# Swaps in a minibinder against an Algiphilus transcriptional repressor

The target was a transcriptional repressor from Algiphilus, possibly a single domain of it.

Target sequence: MSKFASQASTGDHGGRAATAAIEAACDRRGVRLTPMRRAAYEEMLDHAAPISAYELLDRMQQSTGRRLAPPTVYRALEFLLDEGFVHRIESQNAFVVCEHPGERHESIYFVCRDCGASQEVHNTEVREALDAQAATLGFVPKRQVVEVYGSCAACAGAA

Starting binder sequence: DPELDPRFYDFYDFFYEYLFKYDEEFRKLSPDQFFEMMHEFFKYRQELRQNGQDDEDEDDELAAFNRMAQRFANQ

The predicted pose of the binder on its target:
Amino acid sequence: MSKFASQASTGDHGGRAATAAIEAACDRRGVRLTPMRRAAYEEMLDHAAPISAYELLDRMQQSTGRRLAPPTVYRALEFLLDEGFVHRIESQNAFVVCEHPGERHESIYFVCRDCGASQEVHNTEVREALDAQAATLGFVPKRQVVEVYGSCAACAGAA
Amino acid sequence: DPELDPRFYDFYDFFYEYLFKYDEEFRKLSPDQFFEMMHEFFKYRQELRQNGQDDEDEDDELAAFNRMAQRFANQ
Repeated sequence: MSKFASQASTGDHGGRAATAAIEAACDRRGVRLTPMRRAAYEEMLDHAAPISAYELLDRMQQSTGRRLAPPTVYRALEFLLDEGFVHRIESQNAFVVCEHPGERHESIYFVCRDCGASQEVHNTEVREALDAQAATLGFVPKRQVVEVYGSCAACAGAA
Repeated sequence: DPELDPRFYDFYDFFYEYLFKYDEEFRKLSPDQFFEMMHEFFKYRQELRQNGQDDEDEDDELAAFNRMAQRFANQ
């Protein structure tokens, strides 16, 4: 039970569209989606669940047949995080791909502390509330991410 | 300051878990030396990003990291 009722998040068809979206975003922003950055992103898409940097390193070594080092994985994740293509789930020290990677984007992640499932949600009212508060501080948000910890329906029912 | 990045300690732990525990060359570093090396590496990364130079080849970054490790190991 890794995701709440979401059935359309990261299928193979969704994976190719997501890669094309970050390619287009990189072109628009004038940054390079190097082969290693692309490989890391695609591996995370294929995993379809939150993945640690250590686990990503292992999977990339298997898929490329090369011995890779932590700096290689770090560089790829650093880029993907800074560009908003992936998000770090703080409670799990793990990473997920964003559902709308090519857009400026406000995300709420609901994270089950029992099974580790997560679901990305977008909500205009939450974004606007955060914008209003930021304005009172003179702060200019570039990206908004909210994590909400709890139990998914399956785990709450099993209690 | 690289330590102000909330991701700093997560990536430090990733490097520590993989390199310090399993790589004999990095085990020659004291814990303090390993921390200083990682701090320098993350600062180097921050500077590259600030200067718009973050598109460099992966091999160049790995070589730079290995040179840093060797310098600290020889201290």

All structures here were modelled, and all outcomes were computed from those models rather than measured.

## Round 1: R7K+D10M+F15Y+E61L

R7K+D10M+F15Y+E61L underperformed the starting design in silico. Binder R7 and D10, on helix 1, had formed salt bridges with target D82 and R88, respectively. Lysine kept the positive charge and methionine dropped the negative one, but the variant could not be placed reliably, leaving its contacts unknown.

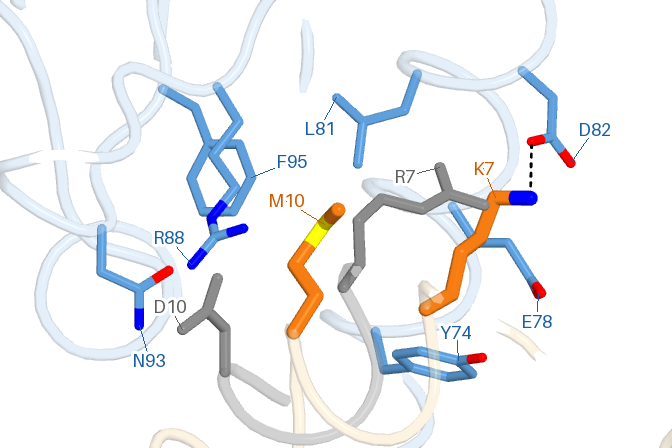
D10M and R7K near target L81, D82 and R88, with old side chains gray, new ones orange and target residues blue. Throughout, dashed lines are the polar contacts of just the one model drawn; the discussion ignores those that don't recur across predictions.

## Round 2: F15L+F42Y+D55M+D57E

Predicted binding was far weaker with F15L+F42Y+D55M+D57E. Binder F15 had rested against target P70, P71 and Y74, while binder D55 paired with target R37. No dependable complex emerged, though losing the ring or the loop charge could have contributed.

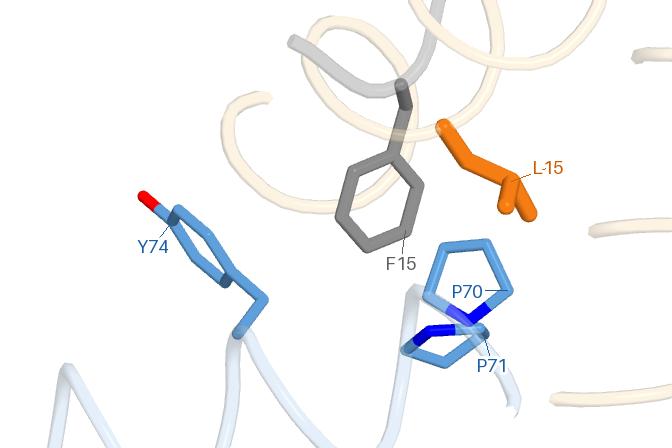
F15L beside target P70, P71 and Y74.

## Round 3: D10N+R49K

D10N+R49K gave weaker predicted binding than the start. Asparagine removed the charge that binder D10 had offered target R88, while lysine retained the charge that binder R49 had offered target D82. The new interface was too uncertain to read.

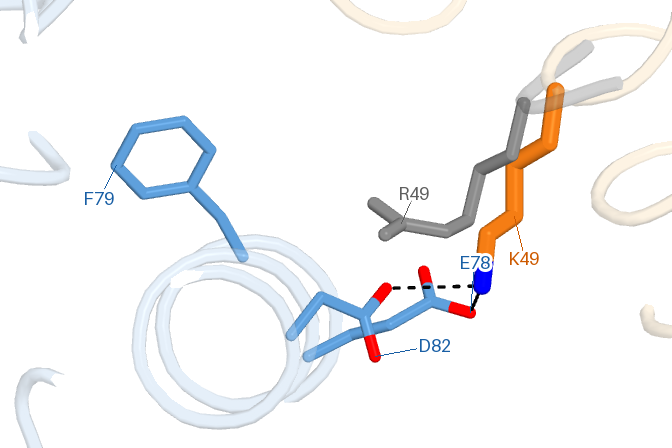
R49K with target E78, F79 and D82.

## Round 4: R7Y+D10E+Y18K+L19I

In silico, R7Y+D10E+Y18K+L19I underperformed the running best. Binder Y18 had covered target Y54, L57 and P70, a largely nonpolar patch that probably suited lysine poorly. Tyrosine also could not replace the salt bridge from binder R7. Without a trustworthy model, neither explanation could be checked.

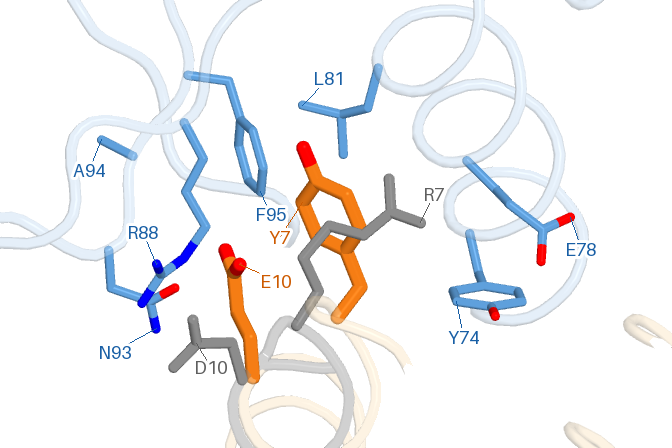
R7Y and D10E near target E78, L81, R88 and N93.

## Round 5: F11Y+E58Y

With F11Y+E58Y, predicted binding was weaker. Binder F11 had sat among target Y74, L77, L81 and F95, where an added hydroxyl may have been awkward to bury. Binder E58 had hydrogen-bonded to target T72. Where the new tyrosines lay remained unresolved.

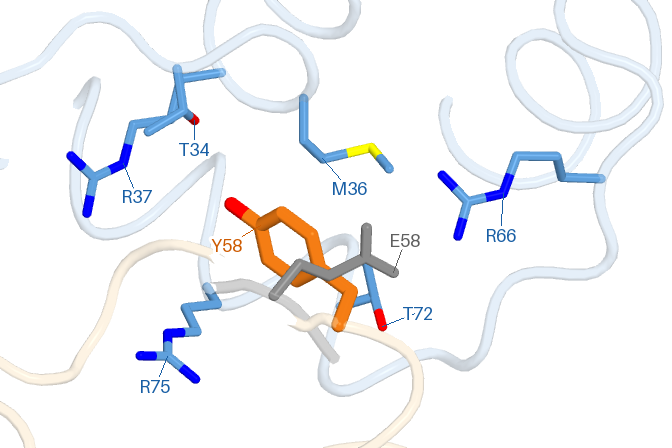
E58Y near target M36, R66 and T72.

## Round 6: E61K+F65K

E61K+F65K underperformed by a wide margin in silico. On binder helix 4, E61 had touched target R75 and F65 had touched target P71. The model gave no reliable arrangement, but the lysines plausibly brought repulsion near the arginine and a poorer surface for the proline.

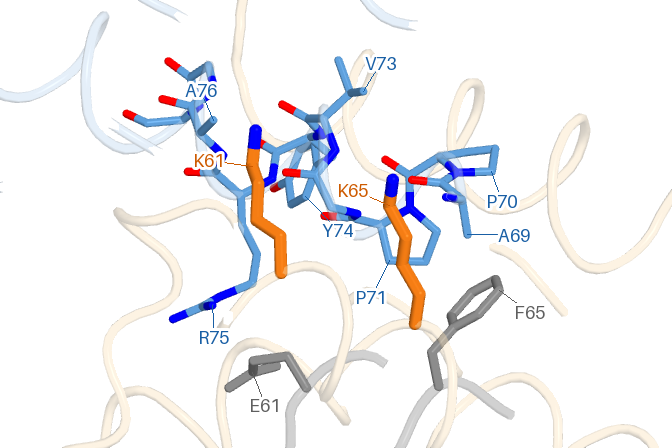
F65K and E61K near target P71 and R75.

## Round 7: D10I+R49K

D10I+R49K outperformed the start in silico and became the running best. Binder I10 still lay against target R88, without the salt bridge, and binder K49 bridged to target E78 as well as D82. Elsewhere, binder Y22 gained a hydrogen bond to target Y54, and binder E61 a salt bridge to target R75.

This variant differed from round 3 only at binder position 10, so isoleucine was favored over asparagine, perhaps for its nonpolar surface and better fit in a helix. The contribution of R49K was not isolated.

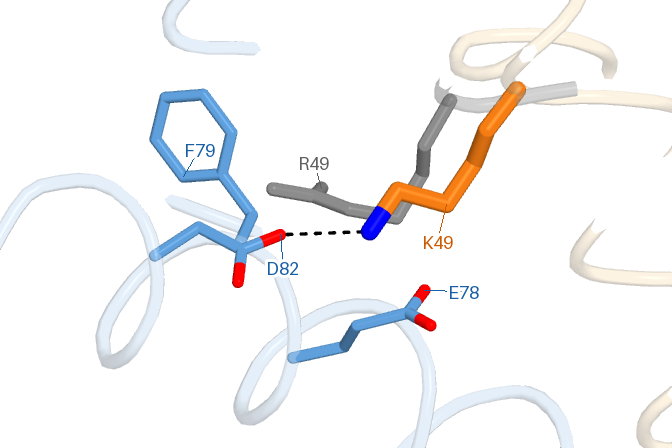
R49K beside target E78, F79 and D82.

## Round 8: R7W+Y18K

Against the new running best, R7W+Y18K showed far weaker predicted binding. Binder R7 had bridged to target D82 and hydrogen-bonded to the backbone of target E78. Binder Y18 had combined ring packing with a hydrogen bond to the target L68 backbone. The swaps probably disrupted these contacts, although the variant's position was uncertain.

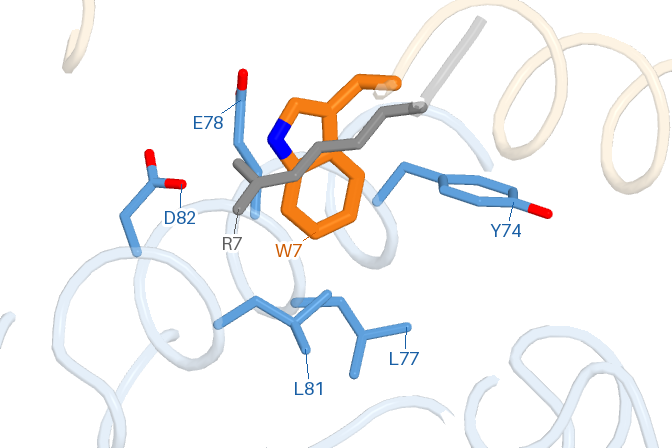
R7W near target E78, L81 and D82.

## Round 9: F15W+Y18F+F41V+R45Q

F15W+Y18F+F41V+R45Q underperformed heavily in silico. Binder F15 and F41 had both met target P71 and Y74, and binder R45 had paired with target E78. The swaps enlarged one ring, removed another, and took away a hydroxyl and a charge. No credible complex was available to suggest which mattered.

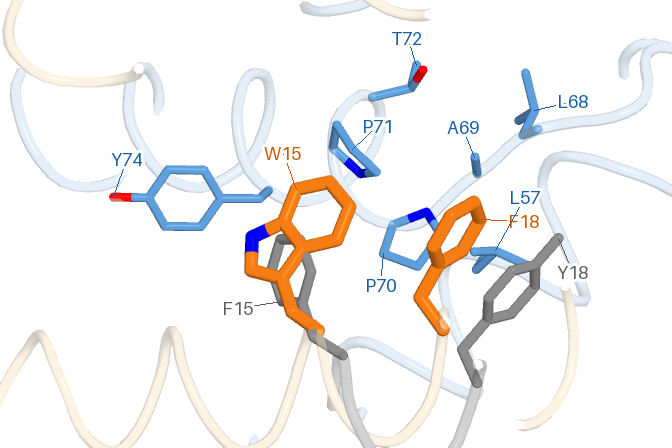
Y18F and F15W around target L68, P70, P71 and Y74.

## Round 10: R7M+F14L+D55E+F65L

Predicted binding weakened with R7M+F14L+D55E+F65L. Binder F14 had contacted target A53, Y54, L57, P70 and V73, and binder F65 had met target P71. Both became smaller, while methionine could not form a salt bridge with target D82. The new contacts, and the cause, stayed undetermined.

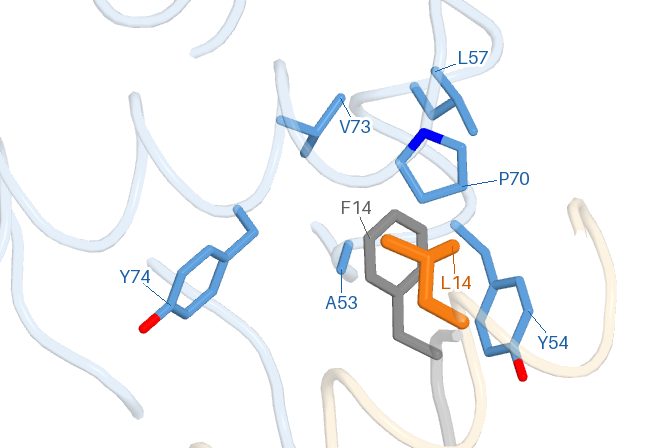
F14L among target A53, Y54, L57, P70 and V73.

## Round 11: Y18F+E56Y

Y18F+E56Y made predicted binding far weaker. Phenylalanine lacked the hydroxyl with which binder Y18 had presumably reached the target L68 backbone. Binder E56 had made a backbone hydrogen bond to target R75, and a bulky ring may have disturbed that loop. The variant could not be positioned well enough to tell.

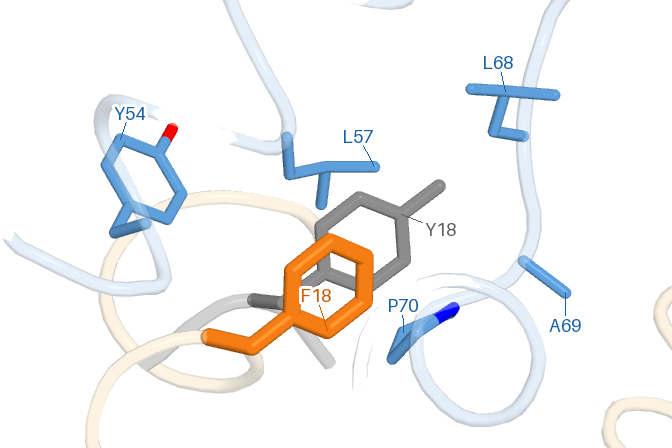
Y18F near target Y54, L57, L68 and P70.

## Round 12: Y22E+E56V

Y22E+E56V made predicted binding stronger, and both swaps were carried forward. Binder V56 kept the backbone hydrogen bond to target R75, while binder E22 gave up the tyrosine's contact with target Y54. Binder L19 regained contact with target P70, but binder D54 lost its bonds to target R37 and R75. These contacts did not readily explain the gain.

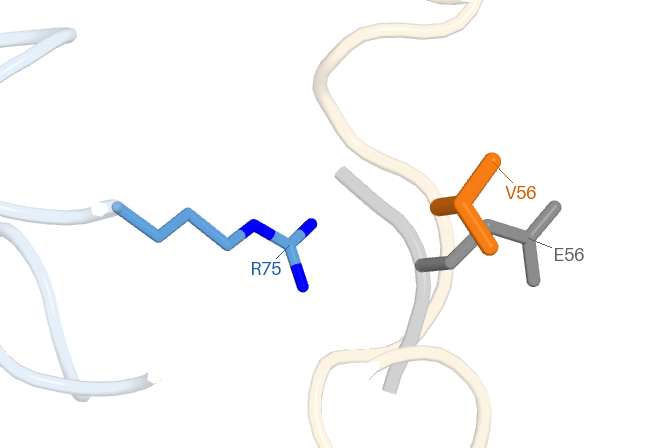
E56V beside target R75.

## Round 13: F11L+F14L+E58N+L62W

In silico, F11L+F14L+E58N+L62W outperformed the running best and replaced it. Binder L11 retained only target Y74, and binder L14 traded target L57 and V73 for Y74. Binder I10 also gained target Y74 and F95, suggesting that the smaller side chains let helix 1 settle differently around that tyrosine.

Binder W62 spread across target A69, P70 and P71, where leucine had reached only P71, consistent with the way aromatic rings stack on prolines. At binder position 58, a salt bridge to target R66 gave way to a backbone hydrogen bond to target R75. No single swap could be credited.

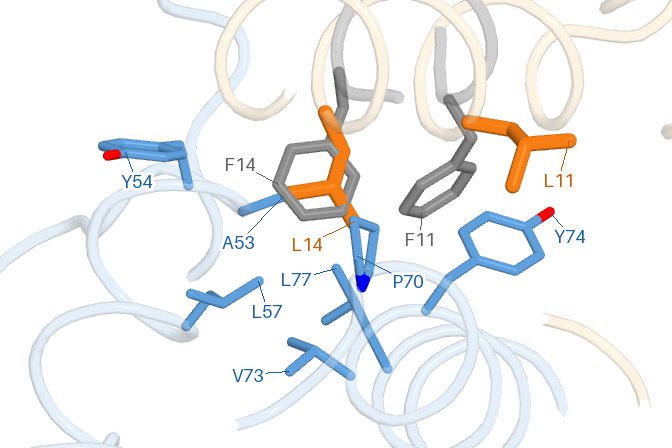
F14L and F11L near target A53, Y54, P70 and Y74.

## Round 14: F15L+D55E

F15L+D55E underperformed the updated running best in silico. Binder L15 reached target P70 but no longer P71. Binder E55 kept the salt bridge to target R32 without the backbone hydrogen bond, and binder R45 lost target Y74 and E78. Reduced proline coverage or these polar losses could have been responsible.

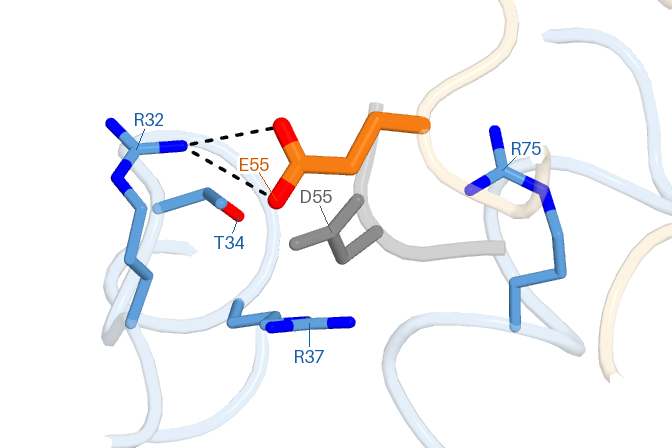
D55E near target R32, T34 and R37.

## Round 15: L14F+F15L+K21Y+R45Y

Predicted binding was much weaker for L14F+F15L+K21Y+R45Y. Binder F14 recovered target L57 and V73, but binder L15 again missed target P71, and position 21 lost its hold on target Y54. Binder Y45 lay against target P71, Y74 and R75 without arginine's bridge to E78. The added packing apparently did not offset the losses.

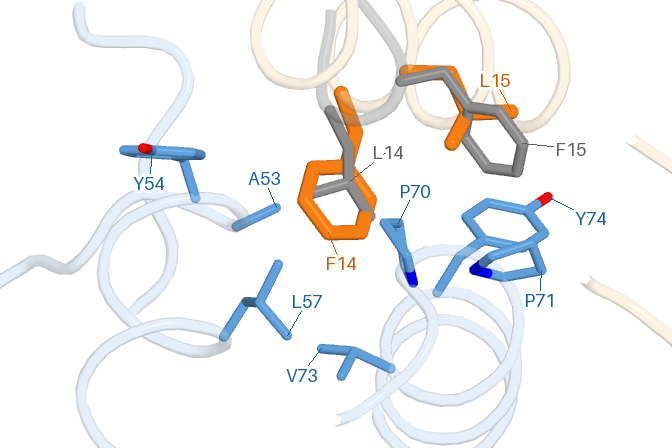
L14F and F15L among target Y54, L57, P70 and P71.

## Round 16: R7P+E17Q

R7P+E17Q underperformed sharply in silico. Binder R7 had engaged target Y74, L81 and D82, and binder E17 had leaned on target Y54. Proline lacks both a charge and a backbone NH, so it may have cost the salt bridge and distorted helix 1, though no reliable structure showed this.

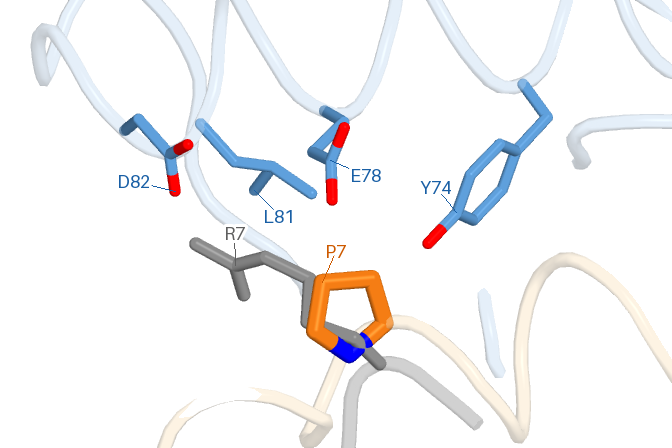
R7P near target Y74, L81 and D82.

## Round 17: R45L+E61L

R45L+E61L left predicted binding about the same and was not carried forward. The binder's salt bridges from these positions to target E78 and R75 disappeared. Binder L45 met target P71 and Y74, and binder L61 met target P71, T72 and R75, so nonpolar packing may have compensated.

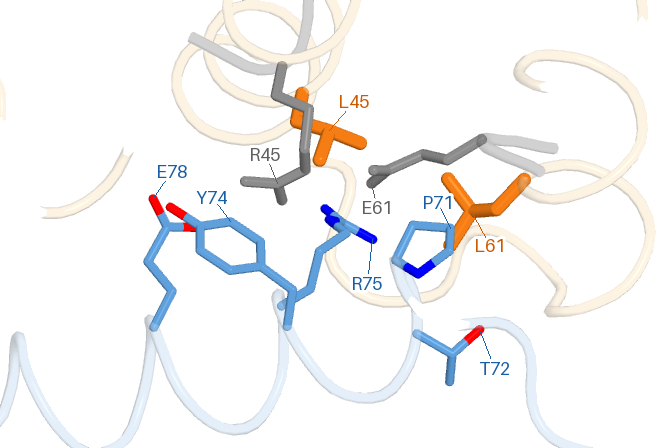
E61L and R45L around target P71, Y74, R75 and E78.

## Round 18: E17I+D57E

E17I+D57E produced far weaker predicted binding. Binder I17 still touched target Y54, and binder E57 kept target M36 while adding a hydrogen bond to its backbone. Binder R45 came close to the like-charged target R75, a possible penalty, but the contacts poorly explained so large a drop.

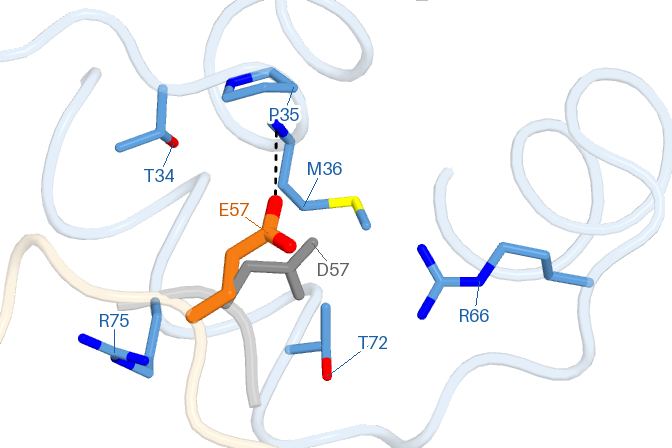
D57E near target T34, P35 and M36.

## Round 19: L14F+E17Q+E61S+W62K

L14F+E17Q+E61S+W62K greatly underperformed in silico. Serine removed the charge that binder E61 had paired with target R75, and lysine replaced the ring that had covered target A69, P70 and P71. Both were plausible costs, but the variant's placement was unclear.

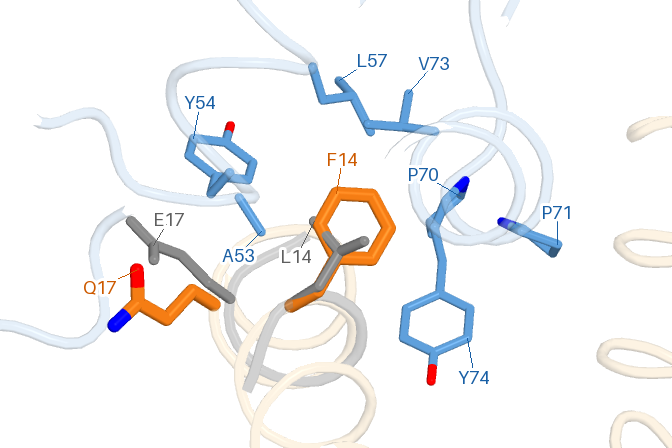
L14F and E17Q near target A53, Y54, L57 and P70.

## The overall best design

The round 13 design was the best overall, with far stronger predicted binding than the start and a confidently modelled interface. It carried D10I+F11L+F14L+Y22E+R49K+E56V+E58N+L62W.

Final binder sequence: DPELDPRFYILYDLFYEYLFKEDEEFRKLSPDQFFEMMHEFFKYRQELKQNGQDDVDNDDEWAAFNRMAQRFANQ

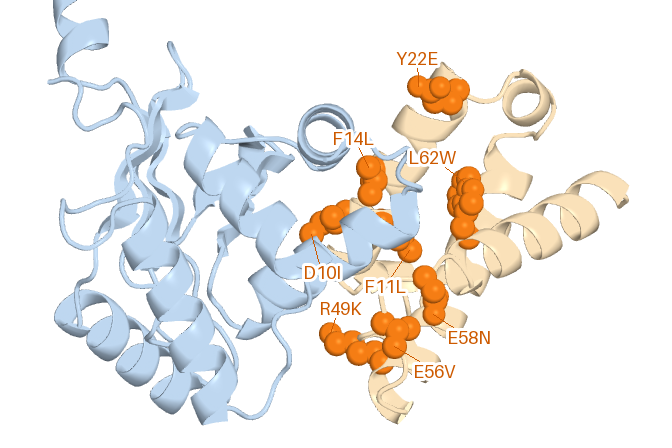
The whole final complex, with the target pale blue, the binder pale orange and side chains that differ from the start as orange spheres.

## What this target wants from a binder

The predictions favored a nonpolar center over target Y54, P70, P71 and Y74. Aliphatic binder residues I10, L11 and L14 surrounded target Y74, while aromatic F15, Y18 and W62 covered the target's prolines and their neighbors. Only the preference for isoleucine over asparagine at position 10 was isolated; the others were inferred from grouped swaps.

Around that center, the predictions favored complementary charges: binder R7 and K49 facing the target's acidic E78 and D82 patch, and binder D55 facing target R32. The binder loop also made backbone hydrogen bonds to target R75 through V56 and N58. Binder R45 and E61 formed salt bridges, but a pair of leucines served about equally well.

The predictions argued against replacing binder R7, F15 or Y18, and against lysines at binder positions 61, 62 and 65, near the target's prolines and R75. Every variant containing such a swap underperformed in silico, though always alongside other changes.